# Substitutions in an antibody Fv modelled against RNA polymerase subunit 8B

The starting design was an antibody Fv that lay across several strands and an adjoining loop of its target, subunit 8B of DNA-directed RNA polymerases II, IV and V from Solanaceae. All structures and outcomes were computational predictions, and nothing was measured in a laboratory.

Target sequence: MDAFHFDEIIKVLKVDADGKKYDKVSRIEAESSDGATSFQLDIHSELYPMKRKELYRMVISTSLHMDGSAATSYPPEGKSLADKFEYIVHGLVYKVSMDGSGPDKKVVVYVSFGGLQLMLKSDPLKAQKFKLDQKLFLLLRKMVK

Starting design: VH: EVQLVESGGGLVQPKGSLKLSCAASGFDFDFFIMNWVRQAPGKGLEWVARIRKKSDGGVTYYADSVKDRFTISRDDSQSMLYLQMNNLKTEDTAMYYCVRFWSDYWGQGTSVTVSS VL: DIQMTQSPASLSASVGETVTITCRASGNINGDLAWFQQKQGKSPQLLVYNANSLDDGVPSRFSGSGSGTQYSLKINSLQPEDFGSYYCQHEGGYQWTFGGGTKLEIK

The predicted pose of the binder on its target:
């Protein structure tokens, strides 16, 4: 999957842990079911409310093609990831850094979706496709537990 | 509903072998780290083994007490988790539980007794 | 590797009392700690994750707290169904480490 930078089941751990600072926006904290990734994400909570303990499939991709290809053409009608997901935002990677050193180091990826932030901390191999100035889609779908 | 159902336990002699199974349903099994945990009669909980999802290479980890004797594996097409136990010792006598990541769902366990 | 020391090993209490069980980690675990209840003959059930977050359906008389190396499970106004064994668990990067357990008995 050349275009897919992330495709995981995530669990919402906290919602607005430091209080709600933005009208109609919530900050969630979550982790993936494979233990490799934790993140903070700002969401349009009026449009897409997320609650503690809920599970979601989260995809981060450079393309909306459902097969994850980096194809140069737009996807055929009915073949878009947008058709399979409930919440979709488009943004830009504006920072990639390292946290820690040695075998325990993590890659920290920062993405802005029109001012709404993602800070994603992950094992280096899981985050290796993220690059500065990359344009990305973030897609969410709520999962049955 | 999420369910984890272990099977394959029983009575076995020392140095014998046994293969445990765990049938998973009600969740996307192939996205999860899966674990085995055991509990000797009247004792506490002991983590035994872990397997990562196959898209991450299916890497396995073992407690020192079982390393080189036990093998954890998974079949994502059938949503099955396995524990192959070789060269069994009396101290392997325990209830064995199948547990998904986050530890929020546990099976009912399958009993293994290693005795002459 | 992180080691978990749980105390007390056993505890006697009456219905209506408040009890506290503690776990000490051998190093900072940053709140990566869960609490479990196990009734006789049953599998463990998750009570608390991330040190202080109650799992679904857990009564509010249970609460988790702590940071760094010191963590506690508090049970207010004990009910008959609360008697059993309790375990803390640390989520390491690739393994789980359990405390030794606390058997909570009716006085």
């Amino acid at each position: 999957m050349d275009a897919f930078h992330f495709d995981e089941i995530i669990k919402v751990l906290k919602v607005d842990a430091d209080g709600k600072k933005y009208d109609k926006v919530s900050r969630i904290e979550a982790e993936s079911s494979d233990g490799a990734t934790s993140f903070q994400l700002d969401i349009h909570s009026e449009l897409y409310p997320m609650k503690r303990k809920e599970l979601y499939r989260m995809v981060i991709s450079t393309s909306l093609h459902m097969d994850g290809s980096a194809a140069t053409s737009y996807p055929p009608e009915g073949k878009s990831l947008a058709d399979k997901f409930e919440y979709i935002v488009h943004g830009l990677v504006y920072k990639v850094s390292m946290d820690g050193s040695g075998p325990d180091k993590k890659v920290v990826v920062y993405v802005s979706f029109g001012g709404l932030q993602l800070m994603l901390k992950s094992d280096p191999l899981k985050a290796q496709k993220f690059k500065l100035d990359q344009k990305l889609f973030l897609l969410l779908r709520k999962m049955v537990k | 509903e999420v369910q984890l159902v272990e099977s394959g336990g029983g009575l076995v002699q020392p140095k014998g072998s046994l293969k445990l199974s765990c049938a998973a349903s009600g969740f996307d099994f192939d996205f999860f780290i899966m674990n085995w945990v055991r509990q000797a009669p009247g004792k506490g909980l002991e983590w035994v083994a872990r397997i990562r999802k196959k898209s991450d290479g299916g890497v396995t980890y073992y407690a020192d007490s079982v390393k080189d004797r036990f093998t954890i594996s998974r079949d994502d097409s059938q949503s099955m988790l396995y524990l192959q136990m070789n060269n069994l010792k009396t101290e392997d006598t325990a209830m064995y539980y199948c547990v998904r990541f986050w530890s929020d769902y546990w099976g009912q366990g399958t009993s293994v007794t290693v005795s002459s | 590797d992180i080691q978990m020391t749980q105390s007390p090993a056993s505890l006697s209490a009456s219905v209506g009392e408040t009890v506290t069980i503690t776990c000490r980690a051998s190093g900072n675990i940053n709140g990566d700690l869960a609490w479990f209840q196990q009734k006789q003959g049953k599998s463990p059930q998750l009570l608390v994750y991330n040190a202080n977050s109650l799992d679904d359906g857990v009564p509010s008389r249970f609460s988790g707290s702590g940071s760094g190396t010191q963590y506690s499970l508090k049970i207010n106004s004990l009910q008959p169904e609360d008697f059993g064994s309790y375990y803390c668990q640390h989520e390491g990067g690739y393994q789980w480490t359990f405390g030794g357990g606390t058997k909570l008995e009716i006085k």

Residues were numbered sequentially along each chain. The first heavy-chain loop covered target Asp7 to Ile9 and paired its backbone with target Ser33. The second approached target Glu8, Asp34 and Lys126, while the third placed heavy-chain Trp102 among target Lys11, Glu31 and Leu55. The light chain sat near target Lys53. Each trial modified the best design so far, called the reference, and was compared with it.

## Trial 1: heavy-chain Phe27 to Met and Phe31 to Leu

Methionine replaced heavy-chain Phe27, which grazed target Lys145, and leucine replaced heavy-chain Phe31, which covered target Asp7, Glu8 and Ile9. The variant ranked far worse and could not be placed reliably. Losing the ring at position 31 seemed the likelier cause, although neither substitution was isolated.

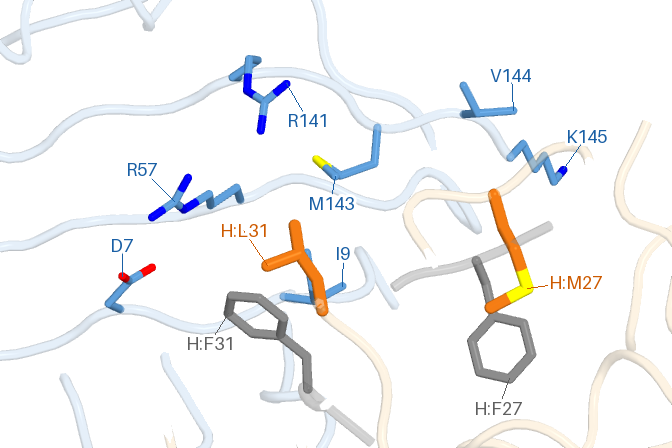
Heavy-chain Phe27 to Met and Phe31 to Leu, with old side chains gray, new ones orange, and target residues including Asp7, Ile9 and Lys145 blue. Each close-up shows one of several predicted models, with close polar atoms joined by dashes; the discussion ignores those that don't recur across predictions.

## Trial 2: light-chain Asp55 to Tyr and Asp56 to Gln

Light-chain Asp55, at the edge of target Lys53, became tyrosine, and light-chain Asp56, salt-bridged to target Lys53 and Lys145, became glutamine. This was a far poorer predicted binder, with no dependable pose. Removing negative charge beside the lysines probably cost electrostatic attraction.

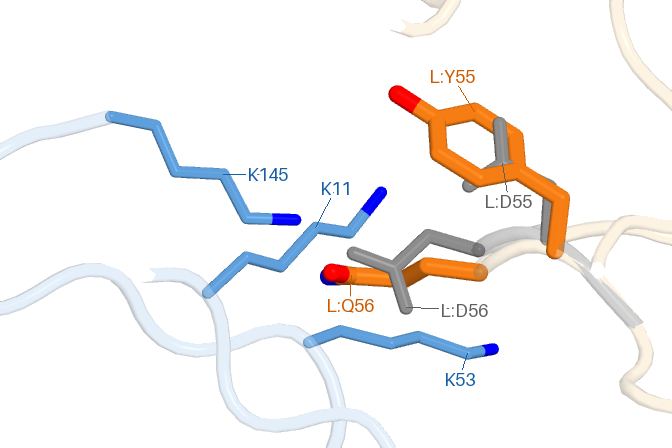
Light-chain Asp55 to Tyr and Asp56 to Gln, overlaid on the reference pose near target Lys53 and Lys145.

## Trial 3: heavy-chain Phe31 to Leu and Asp104 to Asn

Leucine again replaced heavy-chain Phe31 over target Asp7 to Ile9, while heavy-chain Asp104, which brushed target Lys11, became asparagine. The design ranked far worse, and its placement was uncertain. Leu31 was shared with trial 1, strengthening the suspicion against it without proving it.

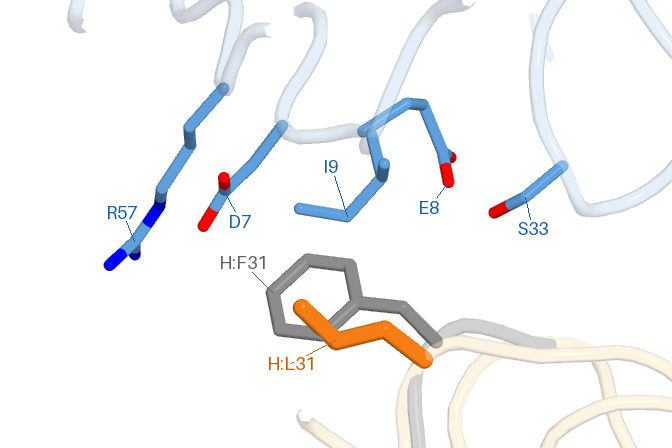
Heavy-chain Phe31 to Leu, overlaid on the reference pose near target Asp7, Glu8 and Ile9.

## Trial 4: heavy-chain Asp56 to Tyr and light-chain Tyr94 to Arg

Tyrosine replaced heavy-chain Asp56, which paired with target Lys126 but lay near the acidic target Glu8 and Asp34. Arginine replaced light-chain Tyr94, which had no consistent contact. The variant ranked better and became the reference.

Heavy-chain Tyr56 rested against target Ala36, Asp123 and Lys126 and hydrogen-bonded to Asp123, whereas light-chain Arg94 found no regular partner. Added packing and relief of charge repulsion plausibly outweighed the lost salt bridge.

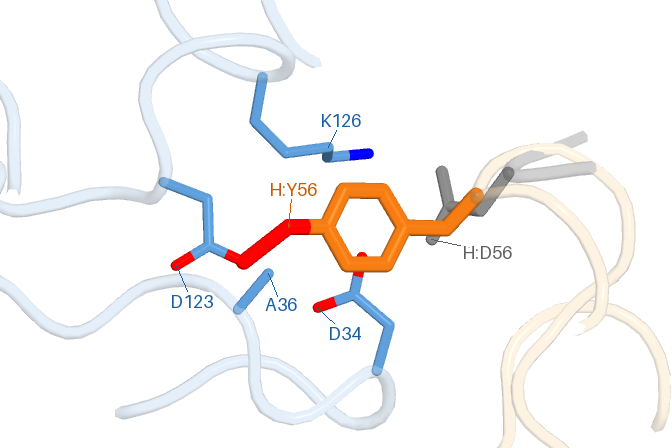
Heavy-chain Asp56 to Tyr beside target Asp34, Ala36, Asp123 and Lys126.

## Trial 5: heavy-chain Phe31 to Trp and Trp102 to Phe

Heavy-chain Phe31, over target Asp7 to Ile9, was enlarged to tryptophan. Heavy-chain Trp102, which touched target Lys11, Ser32, Ser33 and Leu55 and hydrogen-bonded to target Glu31, shrank to phenylalanine. A far poorer predicted binder resulted.

Heavy-chain Trp31 kept the earlier contacts, but Phe102, lacking the indole nitrogen, lost the hydrogen bond and no longer reached target Ser32 or Leu55. Gains elsewhere, including a salt bridge to target Lys11, apparently did not compensate.

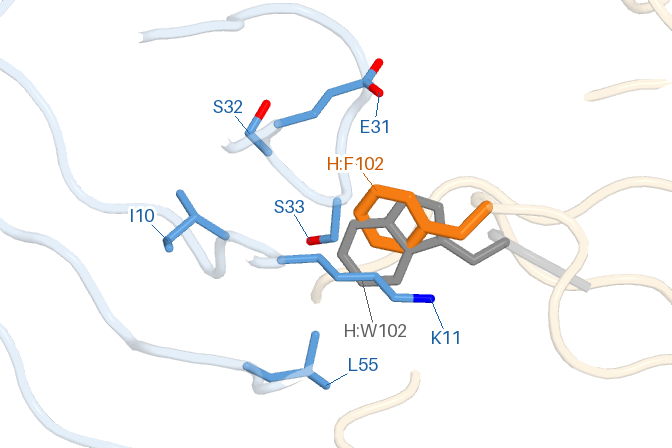
Heavy-chain Trp102 to Phe among target Lys11, Glu31, Ser32 and Leu55.

## Trial 6: heavy-chain Asp28 to Gly and Tyr56 to Asp

Heavy-chain Asp28, against target Ile9, became glycine, and heavy-chain Tyr56, against target Ala36, Asp123 and Lys126, reverted to aspartate. The pair ranked worse. Glycine scarcely reached Ile9, and the aspartate regained its salt bridge but lost Asp123 and again faced target Asp34. This supported a benefit from the tyrosine, though the glycine may also have mattered.

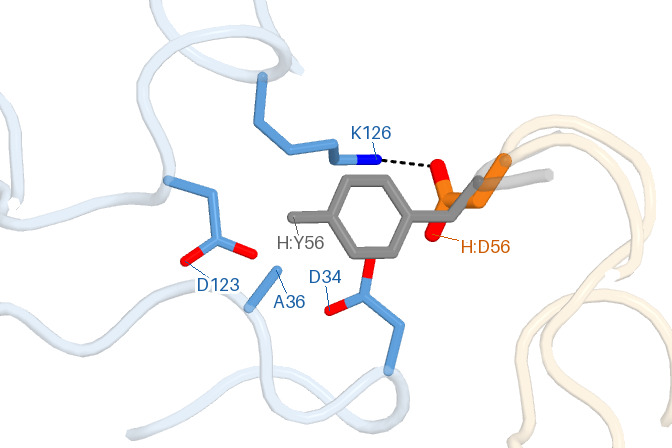
Heavy-chain Tyr56 to Asp beside target Asp34, Asp123 and Lys126.

## Trial 7: heavy-chain Phe32 to Arg and Ile33 to Pro; light-chain Tyr49 to Asn and Asp55 to Tyr

Before these substitutions, heavy-chain Phe32 touched target Ile9 and Ser33, and heavy-chain Ile33 bonded backbone to backbone with that serine. Light-chain Tyr49 hydrogen-bonded to target Arg52, and light-chain Asp55 paired with target Lys53. The variant ranked far worse, without a credible pose. Proline lacks an amide hydrogen and may have disrupted the backbone pairing, but any of the substitutions could have contributed.

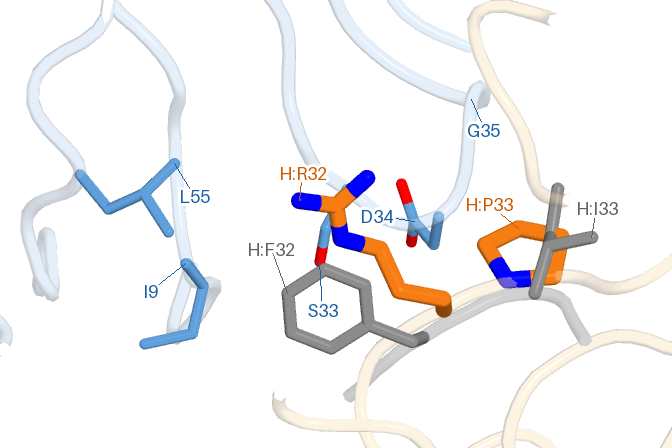
Heavy-chain Phe32 to Arg and Ile33 to Pro near target Ile9, Ser33 and Asp34.

## Trial 8: heavy-chain Phe32 to Tyr and Trp102 to Tyr

Tyrosines replaced heavy-chain Phe32, against target Ile9 and Ser33, and heavy-chain Trp102, bonded to target Glu31. Predicted binding was far poorer, and no reliable complex emerged. Together with trial 5, this suggested that a smaller aromatic ring could not stand in for the indole, although the added hydroxyl at position 32 remained another explanation.

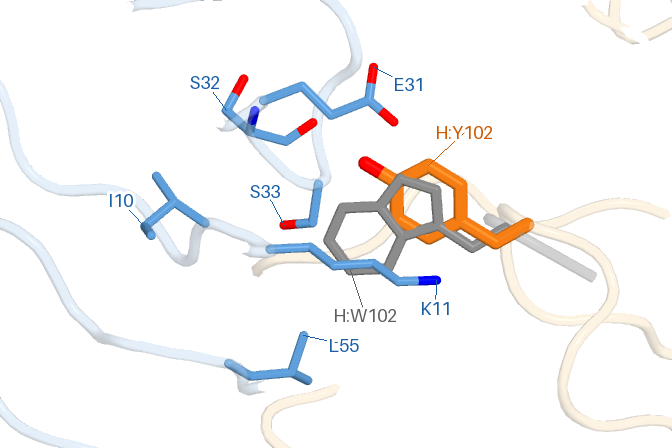
Heavy-chain Trp102 to Tyr, overlaid on the reference pose near target Lys11, Glu31 and Leu55.

## Trial 9: heavy-chain Trp102 to Phe and light-chain Asp56 to Asn

Phenylalanine replaced heavy-chain Trp102 beside target Glu31 and Leu55, and asparagine replaced light-chain Asp56, then paired with target Lys145. The design ranked worse. The smaller ring retained only target Lys11 and Ser33, and the salt bridge disappeared. Either loss could have been responsible, even though heavy-chain Phe101 now reached target Glu31.

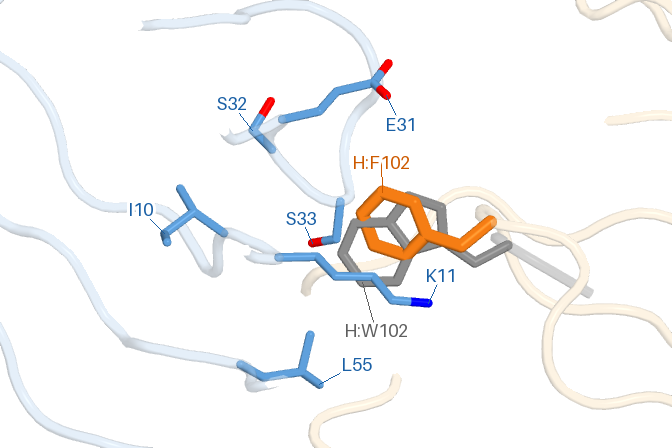
Heavy-chain Trp102 to Phe beside target Lys11, Glu31 and Ser33.

## Trial 10: heavy-chain Phe31 to Tyr and Ile33 to Ala

Heavy-chain Phe31, over target Asp7 to Ile9, became tyrosine, and heavy-chain Ile33, beside target Ser33 and Asp34, became alanine. This better predicted binder was adopted as the reference.

The tyrosine preserved the ring packing and added hydrogen bonds to target Asp7 and Arg57, the likeliest source of the gain. Alanine kept both the backbone pairing and the Asp34 contact. Nearby, heavy-chain Lys53 gained a bond to the target Asp7 backbone, while heavy-chain Arg52 lost its bond to that of target Asp34.

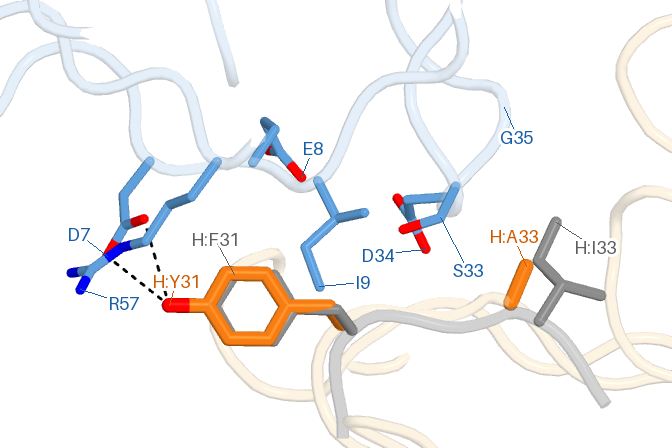
Heavy-chain Phe31 to Tyr and Ile33 to Ala with target Asp7, Ser33, Asp34 and Arg57.

## Trial 11: heavy-chain Lys53 to Arg and Phe101 to Val; light-chain Asp32 to Asn and Asn52 to Asp

Among the residues replaced, heavy-chain Lys53 engaged target Asp7, Glu8 and Asp34, and heavy-chain Phe101 lay on target Ser33 and Gly35. Neither light-chain residue made a lasting contact. The combination ranked better and was carried forward whole.

Heavy-chain Arg53 kept the lysine's partners, including the Glu8 salt bridge, but approached the positive target Lys126. Heavy-chain Val101 touched only target Ser33, and heavy-chain Phe32 regained contact with target Ile9. These mixed changes did not clearly explain the improvement.

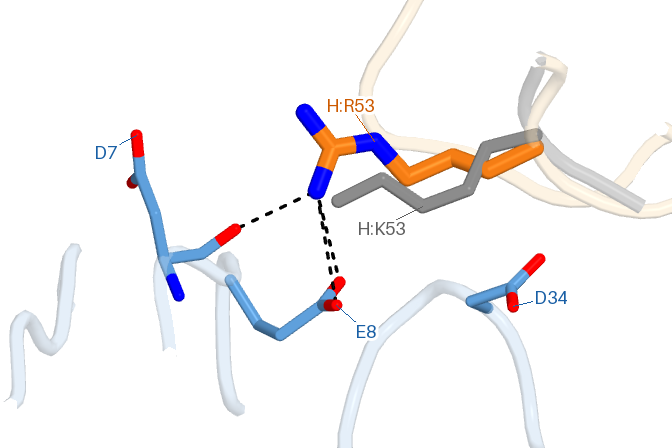
Heavy-chain Lys53 to Arg beside target Asp7, Glu8 and Asp34.

## Trial 12: heavy-chain Arg53 to Leu and light-chain Tyr49 to Phe

Leucine replaced heavy-chain Arg53 among target Asp7, Glu8 and Asp34, and phenylalanine replaced light-chain Tyr49 against target Lys11 and Lys53. The variant ranked about the same, so the reference stood.

Leucine kept only the Asp34 contacts, while phenylalanine lay against target Leu13 and Lys53. A new salt bridge between heavy-chain Arg52 and target Asp34 may have offset the one lost at Glu8.

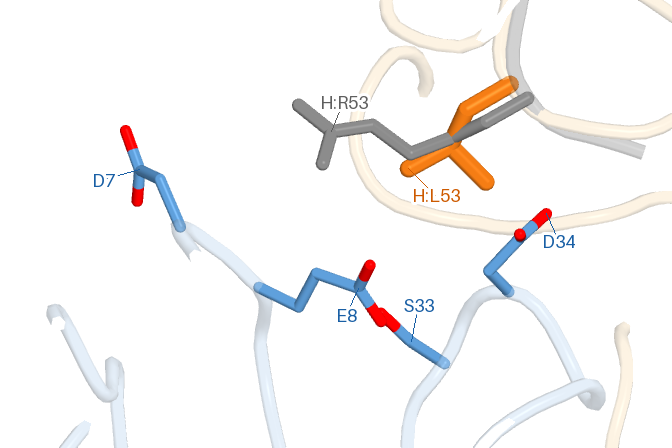
Heavy-chain Arg53 to Leu near target Asp7, Glu8 and Asp34.

## Trial 13: heavy-chain Tyr31 to His and Arg53 to Ile

Heavy-chain Tyr31, bonded to target Asp7 and Arg57, became histidine, and heavy-chain Arg53, paired with target Glu8, became isoleucine. The result was a poorer predicted binder. Histidine kept only target Ile9 and the backbone bond to target Ser33. Because isoleucine made the same contacts as the leucine tolerated in trial 12, the loss of tyrosine was the more probable cause.

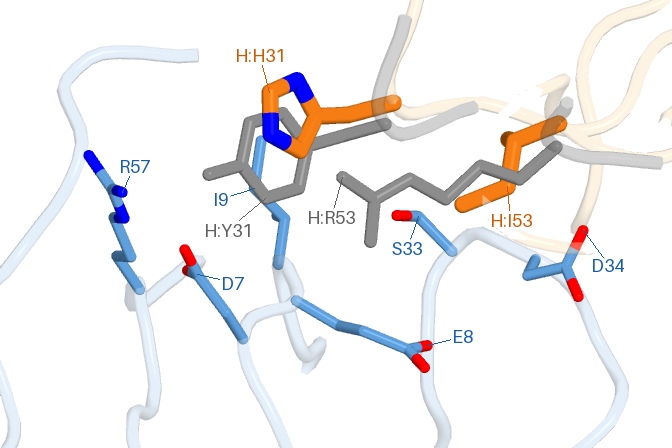
Heavy-chain Tyr31 to His and Arg53 to Ile with target Asp7, Glu8, Ile9 and Arg57.

## Trial 14: heavy-chain Phe27 to Leu, Arg52 to Val and Trp102 to Glu; light-chain Arg94 to Met

In the reference, heavy-chain Phe27 skimmed target Lys145, heavy-chain Arg52 paired with target Asp123, and heavy-chain Trp102 bonded to target Glu31. Light-chain Arg94 had acquired a salt bridge to target Asp104. With all four replaced, the design ranked far worse and had no trustworthy pose. Exchanging the indole for an acid beside Glu31 was probably costly, as removing the arginines may also have been.

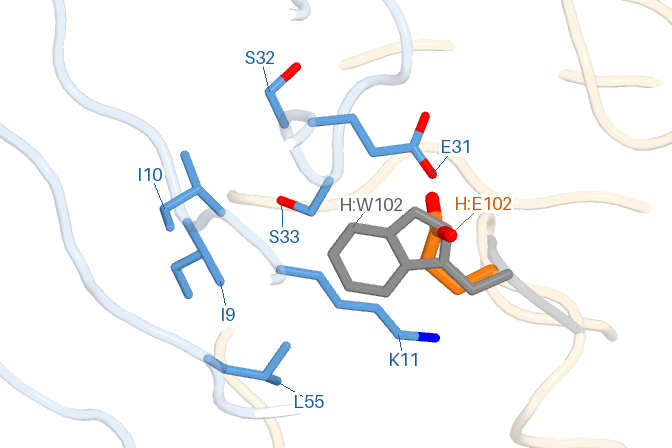
Heavy-chain Trp102 to Glu, overlaid on the reference pose near target Lys11, Glu31 and Leu55.

## Trial 15: heavy-chain Asp28 to Leu and Ala33 to Leu; light-chain Asn32 to Asp and Ser53 to Gly

Leucines replaced heavy-chain Asp28, on target Ile9, and heavy-chain Ala33, beside target Ser33 and Asp34. Light-chain Asn32, without a regular partner, became aspartate, and light-chain Ser53, bonded to target Arg52, became glycine. The ranking was essentially unchanged, and the reference was retained.

Both leucines preserved the earlier contacts. Light-chain Asp32 approached the like-charged target Glu31 and glycine lost the hydrogen bond, but a new salt bridge from light-chain Asp52 to target Arg52 perhaps compensated.

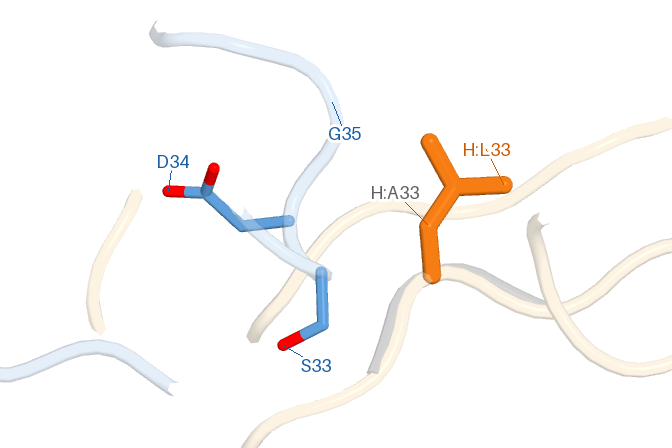
Heavy-chain Ala33 to Leu beside target Ser33, Asp34 and Gly35.

## Trial 16: heavy-chain Phe27 to Tyr and light-chain Asp55 to Ser

Tyrosine replaced heavy-chain Phe27 at the fringe of target Lys145, and serine replaced light-chain Asp55, salt-bridged to target Lys53. This variant ranked worse. The tyrosine stayed peripheral, serine hardly reached Lys53, and heavy-chain Val2 lost contact with Lys145. The missing charge pair offered the simplest explanation, consistent with trial 2.

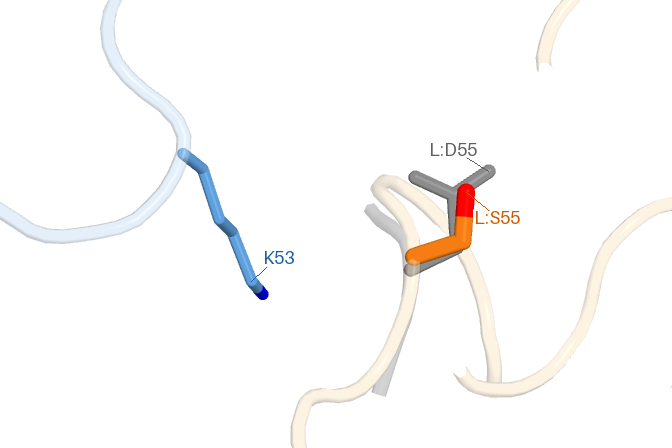
Light-chain Asp55 to Ser beside target Lys53.

## Trial 17: heavy-chain Tyr31 to Asn, Phe32 to Asn, Ala33 to Arg and Val101 to Tyr

Asparagines replaced heavy-chain Tyr31 and Phe32, which together covered target Asp7 to Ile9. Heavy-chain Ala33 and Val101, both touching target Ser33, became arginine and tyrosine. The design was a far poorer predicted binder whose position could not be established. Stripping the rings from the first loop while adding bulk near Ser33 probably undermined the central contacts.

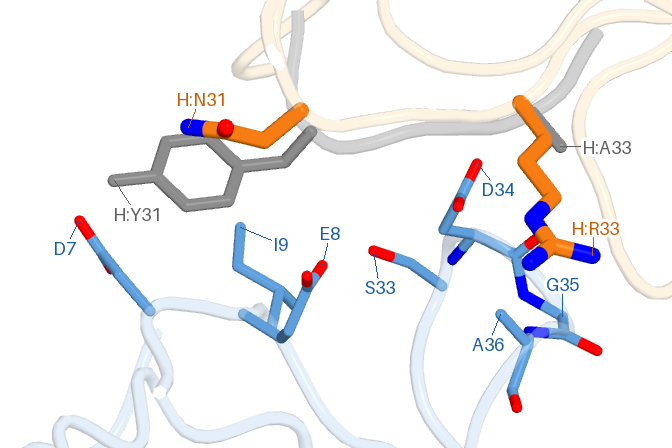
Heavy-chain Tyr31 to Asn and Ala33 to Arg, overlaid on the reference pose near target Asp7, Ile9, Ser33 and Asp34.

## The final design

The best design was that of trial 11, which ranked far better than the start and had a confidently predicted interface. It carried heavy-chain Tyr31, Ala33, Arg53, Tyr56 and Val101, with light-chain Asn32, Asp52 and Arg94.

Final design: VH: EVQLVESGGGLVQPKGSLKLSCAASGFDFDYFAMNWVRQAPGKGLEWVARIRRKSYGGVTYYADSVKDRFTISRDDSQSMLYLQMNNLKTEDTAMYYCVRVWSDYWGQGTSVTVSS VL: DIQMTQSPASLSASVGETVTITCRASGNINGNLAWFQQKQGKSPQLLVYNADSLDDGVPSRFSGSGSGTQYSLKINSLQPEDFGSYYCQHEGGRQWTFGGGTKLEIK

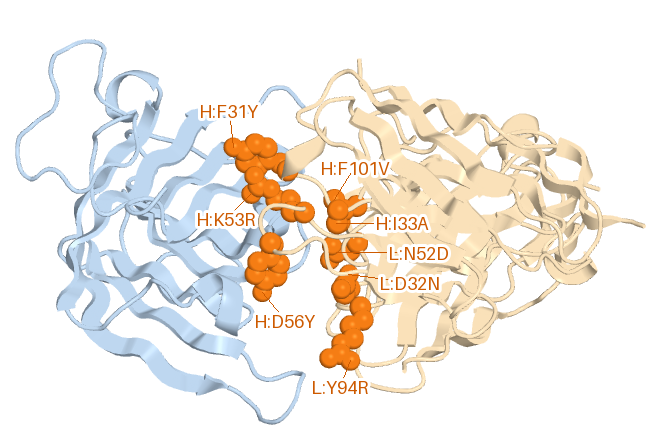
The final complex, with the target pale blue, the binder pale orange, and side chains differing from the start as orange spheres.

## What the predictions favored

Because substitutions came in groups, each preference remained an inference. The predictions favored an aromatic heavy-chain core: Trp102 for broad packing and a hydrogen bond to target Glu31, Tyr31 for covering target Asp7 to Ile9 while bonding to target Asp7 and Arg57, and Tyr56 against target Asp123 and Lys126. Heavy-chain Phe32 was present in every design that held or improved its rank. Heavy-chain position 33 accepted alanine, isoleucine or leucine, each preserving the backbone pairing with target Ser33.

Around this core, the predictions favored complementary charges, with light-chain Asp55 and Asp56 facing target Lys53 and Lys145, and heavy-chain Arg52 and light-chain Arg94 facing target acids. Heavy-chain position 53 was more permissive and tolerated leucine. The changes to avoid were those that accompanied poorer predicted binding: leucine, histidine or asparagine at heavy-chain 31, proline or arginine at heavy-chain 33, aspartate at heavy-chain 56, replacement of heavy-chain Phe27, Phe32 or Trp102, and loss of the light-chain acids beside the target lysines.